# Editing a minibinder against an NTF2 family protein

The target was a nuclear transport factor 2 (NTF2) family protein from Pseudomonadota.

Target sequence: MSDDLHTVILAREQQRCDALLAGDIEALSGLLSERLVFAHANTNYDDKASLLARMSSGNIVYNTLRISEPRVVDLGDTALLVSRLTAGVTVGGQDKAIDNWTLSVWTQEAGEWRLVAYQPTAIPG

The site lay mostly across the target's beta strands, where hydrophobic side chains such as V73, L80 and L103 mix with polar ones, and extended into neighboring loops. The binder, a helical protein of 86 residues, met it with helices 1 and 2.

Starting binder: DDDDDDDDEDEDERAELAEEFVEAMMNFIQLAQEYYKKNKKSIHSEIIEFIKLIQQFQESDDIEEKKKILKEIQKIIQKLAKKLKS

Predicted structure:
């Protein structure tokens, strides 16, 4: 079955969201590149290992999470996903609300689409 | 307090850099999409360089370093724009 890139990337993003909500570390690990840079809205960042550790320890818990208004930019073996992300998270025991635009960079590694960069941003539009 | 104006100037400059950064990201994304649609050629090296510069920009705390990184991003954008027009 030949799926268009938009469908494939949105399915990978939905899988990532589901894994975050479930706290499913193994599923999440399979979606992340070893080169991941995951930027948080407060300018701190995680790599793959540190993000997974914060989730497994319960330091970050996603209570609600929804993406909307997705746009997929096809760049061949790399795809950019621009979307609006709304979430309720608990970080270090404190509840926080997230509502921002995000740029997610997905790239093919060994035949699998993996997230290699995640940047909250204000992209008009 | 007597240092509020100095702090506000740094925060204003950081905000201006963040706005320029977002604008540069949108310009690159739009040009990359147009180039790929027109040429169907890989621009993998430009994407990787762009991603590295984005990561360096968000990891830096130094205003002067952020300015340098933004100039490098603008150079990549200019190169891609020239390729699109040729």
């Amino acid at each position: 079955m030949s799926d268009d890139l938009h469908t494939v990337i949105l399915a990978r993003e939905q899988q990532r969201c589901d894994a975050l909500l479930a706290g499913d570390i193994e599923a999440l690990s399979g979606l992340l590149s070893e080169r991941l840079v995951f930027a948080h809205a407060n300018t701190n960042y995680d790599d793959k290992a540190s993000l997974l550790a914060r989730m497994s320890s319960g330091n970050i818990v996603y209570n609600t999470l929804r993406i909307s208004e997705p746009r997929v930019v096809d760049l061949g073996d790399t795809a950019l996903l621009v979307s609006r992300l709304t979430a309720g998270v608990t970080v270090g025991g404190q509840d926080k609300a997230i509502d921002n635009w995000t740029l997610s960079v997905w790239t093919q590694e060994a035949g699998e689409w993996r997230l290699v960069a995640y940047q909250p941003t204000a992209i008009p539009g | 307090d007597d240092d509020d104006d100095d702090d506000d100037e740094d925060e204003d400059e950081r905000a201006e850099l963040a706005e320029e950064f977002v604008e540069a990201m949108m310009n690159f994304i739009q040009l990359a999409q147009e180039y790929y649609k027109k040429n169907k050629k890989s621009i993998h090296s430009e994407i990787i360089e762009f991603i590295k510069l984005i990561q360096q920009f968000q990891e830096s705390d130094d205003i002067e370093e952020k300015k340098k990184i933004l100039k490098e991003i603008q150079k990549i954008i200019q190169k891609l724009a020239k390729k699109l027009k040729s």

All structures and binding outcomes here were computed from models of the complex, not measured. Each design edited the best binder so far, the incumbent, and was compared with it.

## Design 1: V22→I and S42→P

Binder V22, on helix 1, rested against target I123, while loop residue S42 had no consistent contact. With V22→I and S42→P, predicted affinity fell, and the starting binder stayed. The variant could not be placed reliably, so contacts offered no explanation.

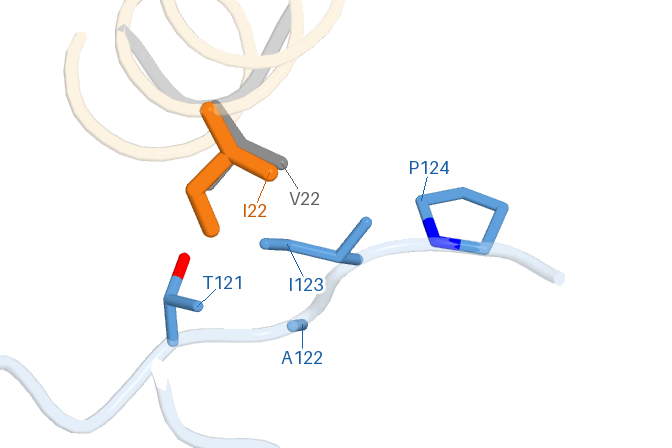
V22→I, overlaid on the earlier pose near target T121 to P124, with the old side chain gray, the new one orange and the target blue. Only one of the repeated predictions is pictured each time, with dashes for its possible hydrogen bonds; the text follows the consensus of the predictions, so the two can differ.

## Design 2: Q33→E and K52→H

Binder Q33, on helix 1, lay against target V73; K52, on helix 2, had no regular partner. The predicted effect of Q33→E and K52→H was an improvement, and both were kept. E33 retained V73 and added a salt bridge to target R71, while H52 stayed unengaged. Charge pairing was the likelier contributor.

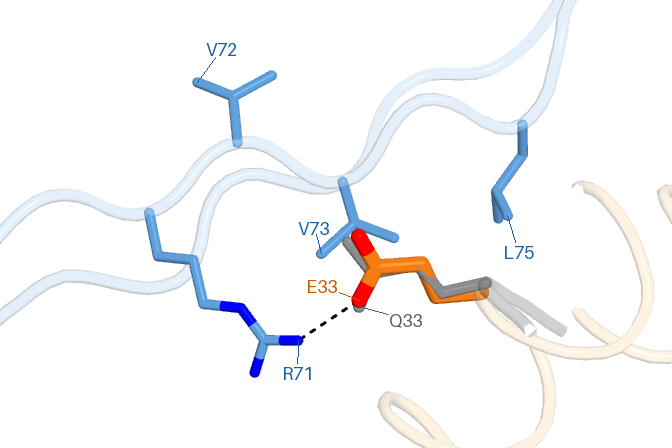
Q33→E with target R71, V73 and L75.

## Design 3: H44→M, Q55→H and Q58→N

Along helix 2, binder H44 hydrogen-bonded to target T78, Q55 touched V37, and Q58 bonded to the P120 backbone. On this prediction, H44→M, Q55→H and Q58→N would make binding stronger, so all were adopted. M44 packed against T78, H55 met target A39 and Y45, and the shorter N58 preserved the backbone bond. The histidine ring may have suited its aromatic neighbor, though no edit was isolated.

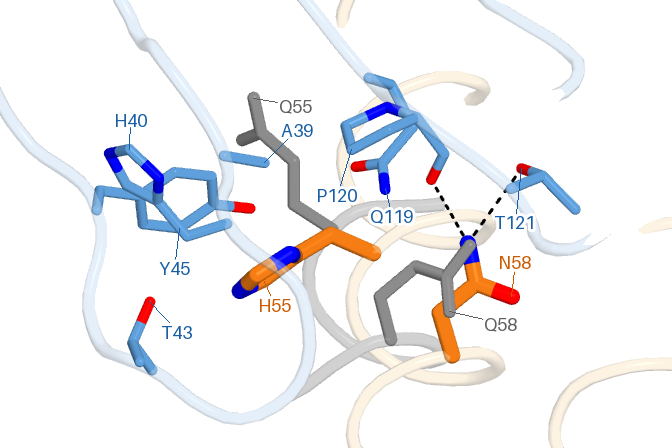
Q55→H and Q58→N with target A39, Y45 and P120.

## Design 4: A32→E, Y36→K and N58→H

On helix 1, binder A32 grazed target L75 and Y36 covered D74, L75 and G76; N58 held the P120 backbone. Upon A32→E, Y36→K and N58→H, the complex was predicted to form far less readily, and the incumbent stood. No dependable pose emerged. Charges beside a leucine, or a disturbed backbone bond, could have been responsible.

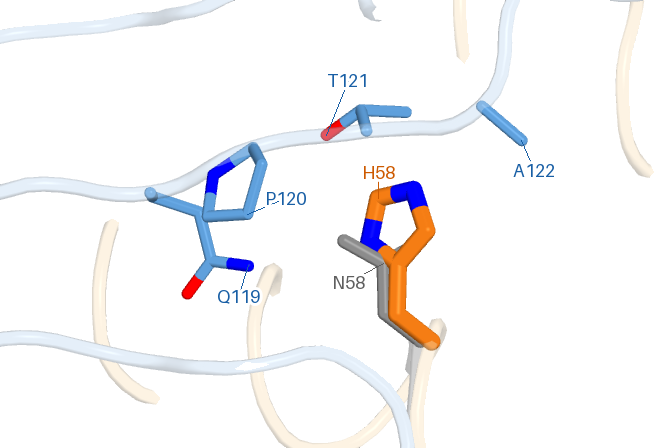
N58→H, overlaid on the earlier pose beside target Q119 to A122.

## Design 5: V22→I and Q30→D

Binder V22 now lay against target P124, and Q30, further along helix 1, had no stable contact. Given V22→I and Q30→D, the binder was expected to bind better, and it became the incumbent. I22 reached target W101 and T121, while D30 formed a salt bridge with R71. Either could have helped, and the setback in design 1 evidently did not rule out isoleucine.

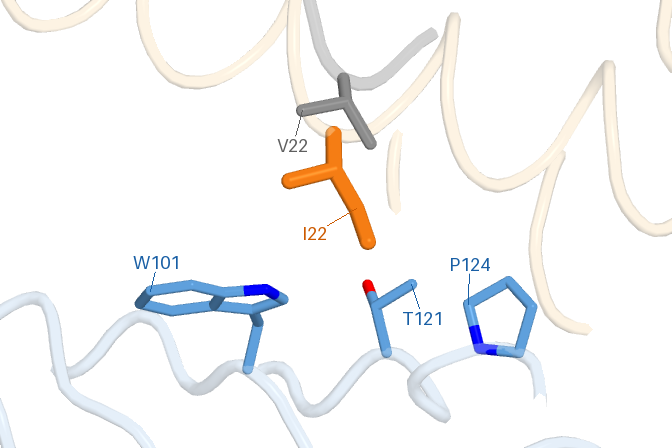
V22→I with target W101, T121 and P124.

## Design 6: A18→T

Binder A18, on helix 1, touched target P124. A18→T left the modelled hold tighter and was carried forward. T18 kept that contact and binder A15 joined it, although Y36 lost target D74. The larger side chain perhaps seated this end of the helix better against the proline.

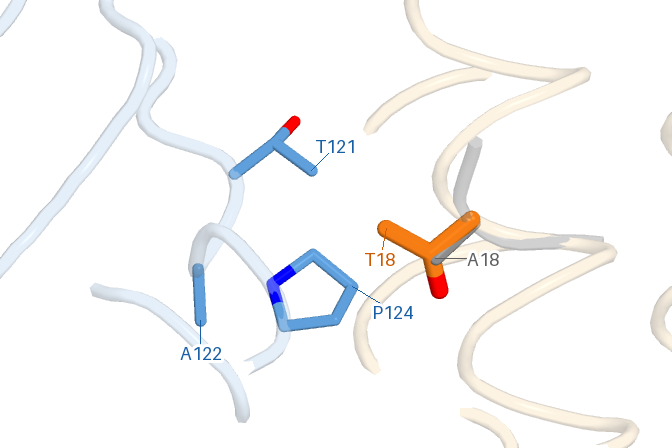
A18→T with target T121, A122 and P124.

## Design 7: A15→K and I51→V

Binder A15 sat against target P124, and I51, on helix 2, against L103. Through A15→K and I51→V, predicted affinity dropped, so neither was kept. K15 only brushed P124, and V51 met target Q119 instead of L103. Both edits plausibly cost hydrophobic packing.

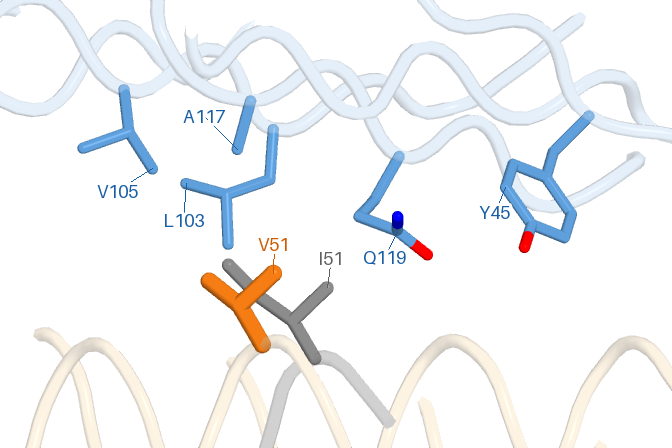
I51→V with target L103, V105 and Q119.

## Design 8: I29→V

Binder I29, on helix 1, contacted target V82 and W101. The computed effect of I29→V was a reduction in binding, and isoleucine stayed. V29 kept V82 but lost W101, suggesting that, in this pose, the missing methyl group was needed to reach the tryptophan.

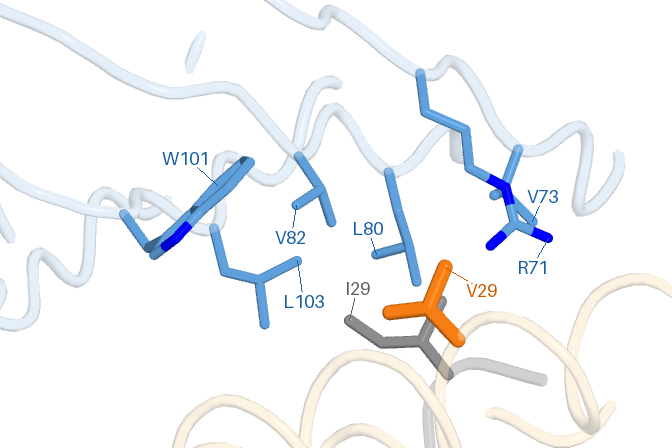
I29→V with target V73, L80, V82 and W101.

## Design 9: M26→I and Y36→E

On helix 1, binder M26 spanned target V82 and W101, while Y36 covered L75 and G76. M26→I and Y36→E were predicted to make binding much weaker and were dropped. I26 retained only W101. E36 hydrogen-bonded to the backbone of target D74, but sat near its negative side chain. Repulsion and lost packing probably outweighed the new bond.

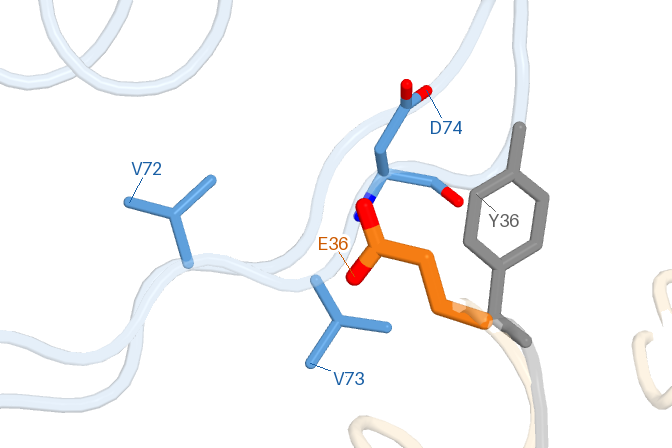
Y36→E near target V73 and D74, with the old binder overlaid on the new pose.

## Design 10: N58→V and E59→D

Binder N58 hydrogen-bonded to target T121 and the P120 backbone, while E59 skimmed target N42, T43 and N44. After N58→V and E59→D, the modelled complex formed much less readily, and the incumbent remained. Both new residues made only glancing contacts. Valine's side chain cannot hydrogen-bond, making position 58 the likelier cause.

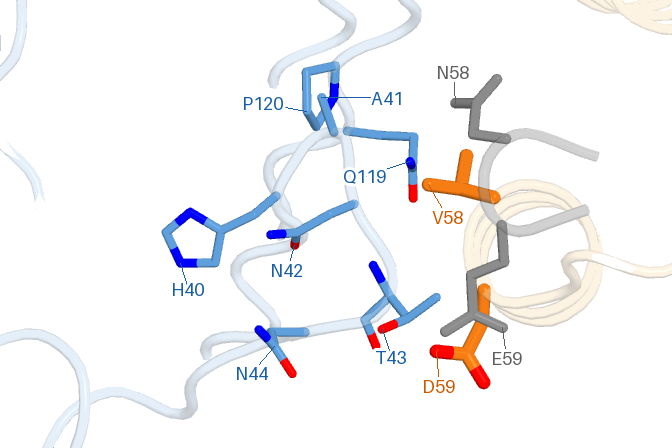
N58→V and E59→D with target T43, N44, Q119 and P120.

## Design 11: I22→V and H55→F

Binder I22 touched target W101 and T121, and H55 leaned on Y45. With I22→V and H55→F, the binder was expected to bind worse, so both were discarded. V22 lost T121, while F55 kept Y45 and added target Q119. Valine's shorter reach or the loss of histidine's polar nitrogens may have mattered.

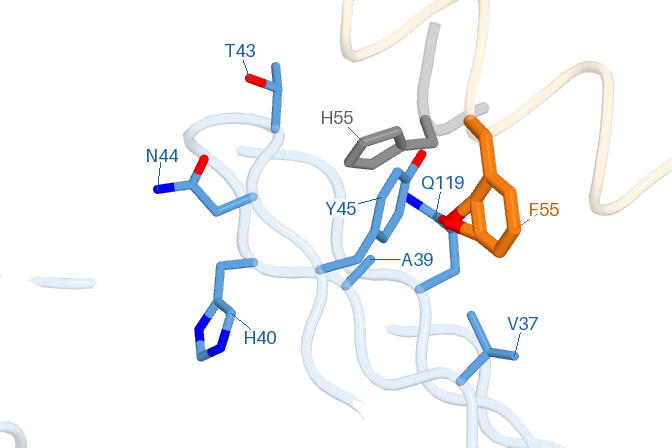
H55→F with target A39, Y45 and Q119.

## Design 12: A15→F, M25→P and I51→V

Binder A15 contacted target P124, M25 lay against W101, and I51 against L103. A15→F, M25→P and I51→V left the predicted hold looser, and none was kept. F15 found no partner, P25 retained W101, and V51 shifted to target A117. Binder T18 and I22 also lost their packing, perhaps because proline, lacking a backbone NH, distorted helix 1.

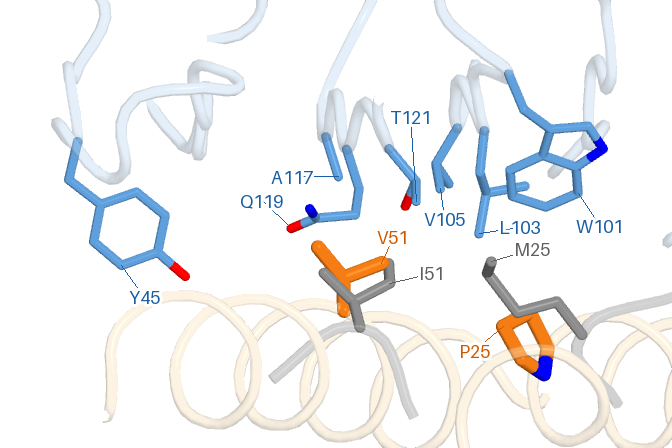
I51→V and M25→P with target W101, L103 and A117.

## Design 13: F21→A, I54→M and S60→T

Binder I54, on helix 2, touched target Q119; F21 in helix 1 and S60 in a loop had no lasting contacts. Through F21→A, I54→M and S60→T, predicted affinity rose, giving a new incumbent. M54 kept Q119, and the other two stayed unengaged. Elsewhere, binder M44 gained target V105, I47 gained L80, and H52 hydrogen-bonded to Y45. Helix 2 may have settled better, though the responsible edit was unclear.

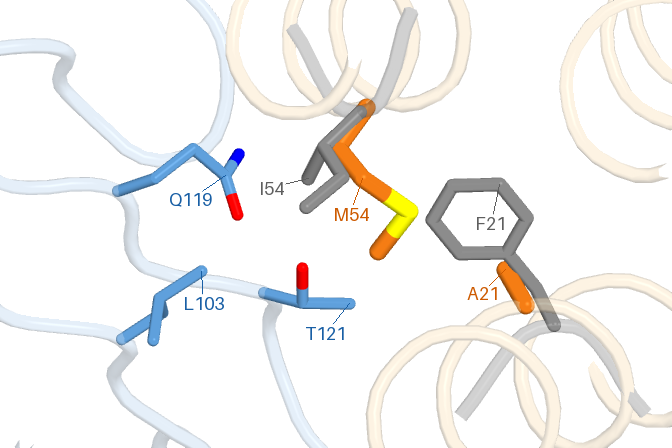
I54→M and F21→A with target L103, Q119 and T121.

## Design 14: E23→Q, S42→P and I63→V

Binder E23 in helix 1, S42 in a loop and I63 in helix 3 all lacked regular target contacts. The predicted effect of E23→Q, S42→P and I63→V was roughly neutral, and the incumbent stood. The replacements were equally unengaged, which probably explained the tie.

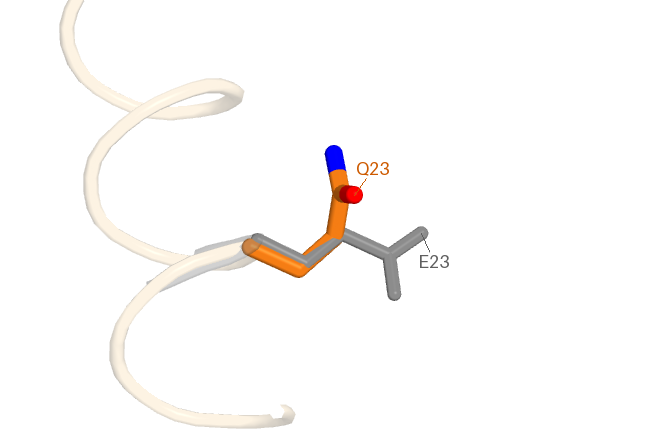
E23→Q, with no target residue near enough to draw.

## Design 15: I22→F, A32→Y and Y36→R

Binder I22 met target W101 and T121, A32 grazed L75 and L80, and Y36 covered L75 and G76. On this prediction, I22→F, A32→Y and Y36→R would make binding far weaker, so they were rejected. The pose was uncertain. The new rings might have crowded the interface, and the loss of tyrosine at 36 was again a suspect.

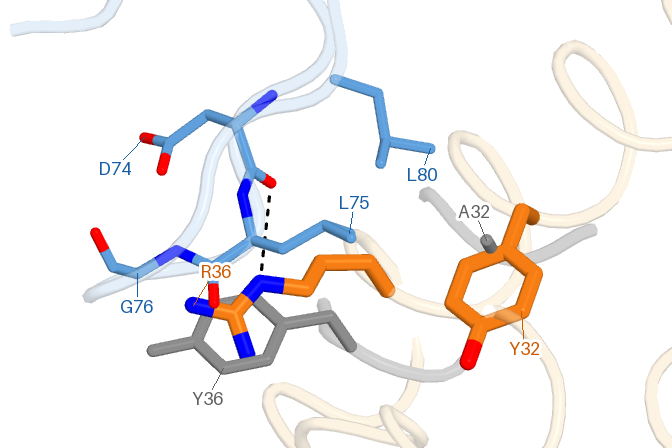
Y36→R and A32→Y with target D74, L75, G76 and L80.

## Design 16: I48→M

Binder I48, on helix 2, only brushed target A117. Upon I48→M, the modelled complex formed about as readily, and the edit was not retained. M48 packed against target V37 and A117, but binder H55 lost a hydrogen bond to the target's H40 backbone. Gain and loss may have cancelled.

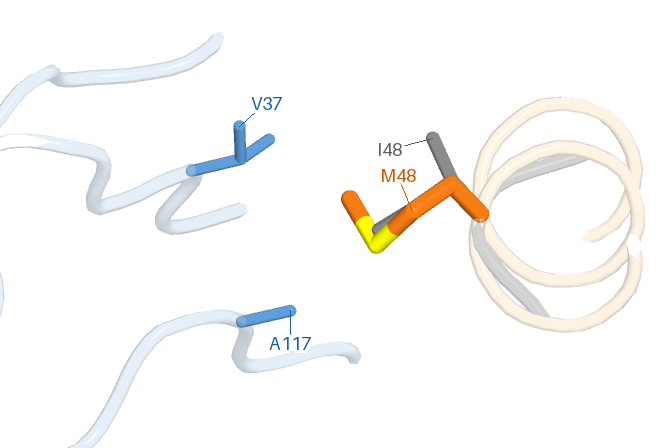
I48→M with target V37 and A117.

## Design 17: E19→D, A32→G and I51→L

Binder E19 skimmed target P124, A32 grazed L75 and L80, and I51 contacted L103 and Q119. Given E19→D, A32→G and I51→L, the binder was expected to bind about the same, so the incumbent stayed. D19 and G32 remained marginal. L51 kept both partners, suggesting that leucine supplied the reach valine had lacked.

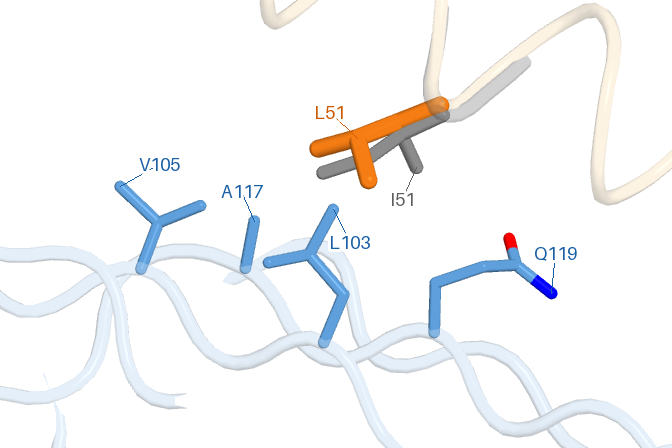
I51→L with target L103, V105 and Q119.

## Design 18: I29→V and E49→K

Binder I29 now touched target R71, V73, L80 and V82, while E49, on helix 2, had no consistent partner. I29→V and E49→K left the predicted hold much as it was, and neither was adopted. V29 lost only R71, and K49 stayed unengaged. Unlike in design 8, there was no W101 contact to lose, which may have made trimming cheaper, although E49→K could have compensated.

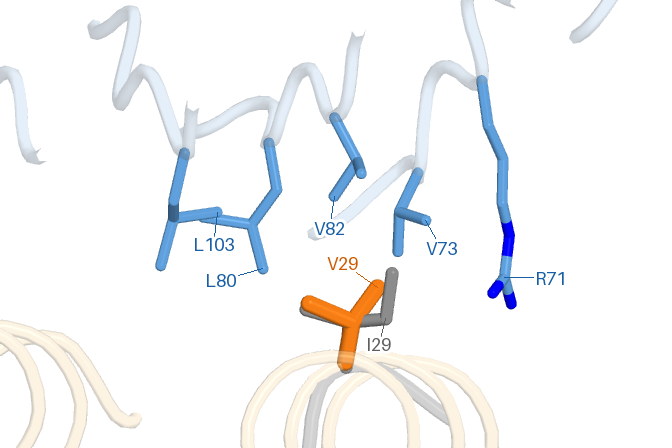
I29→V with target R71, V73, L80 and V82.

## The best binder

Design 13 was the best overall, with a confidently modelled interface and far better predicted binding than the start. It combined the edits of designs 2, 3, 5, 6 and 13.

Final binder: DDDDDDDDEDEDERAELTEEAIEAMMNFIDLAEEYYKKNKKSIMSEIIEFIHLMHQFNETDDIEEKKKILKEIQKIIQKLAKKLKS

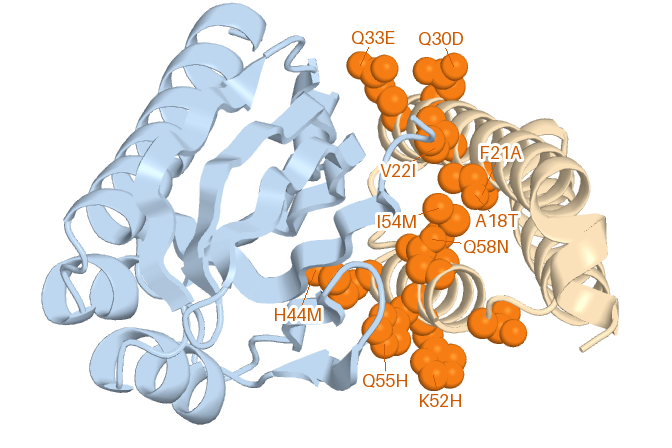
The final complex, with the target pale blue, the binder pale orange and side chains changed from the start as orange spheres.

## What this target wants

On binder helix 1, the predictions favored medium-sized hydrophobic residues: I22, M26 and I29, spread over target W101, V82, L80 and V73. They also favored acidic D30 and E33 facing target R71, compact A15 and T18 against P124, and Y36 over L75 and G76.

On helix 2, they favored binder M44, I47, F50, M54 and isoleucine or leucine at 51, covering the strands around target L80, L103, V105 and Q119. Polar residues completed the interface: binder H52 and H55 engaged target Y45, H55 also bonded to the H40 and T43 backbones, and N58 bonded to T121 and the P120 backbone.

The largest predicted losses came with charged replacements for binder Y36 or the removal of N58, always alongside other edits. With the same caveat, the predictions argued against long or bulky residues at 15, proline at 25, anything large at 32 and valine at 51. Valine at 29 brought no predicted gain in either setting.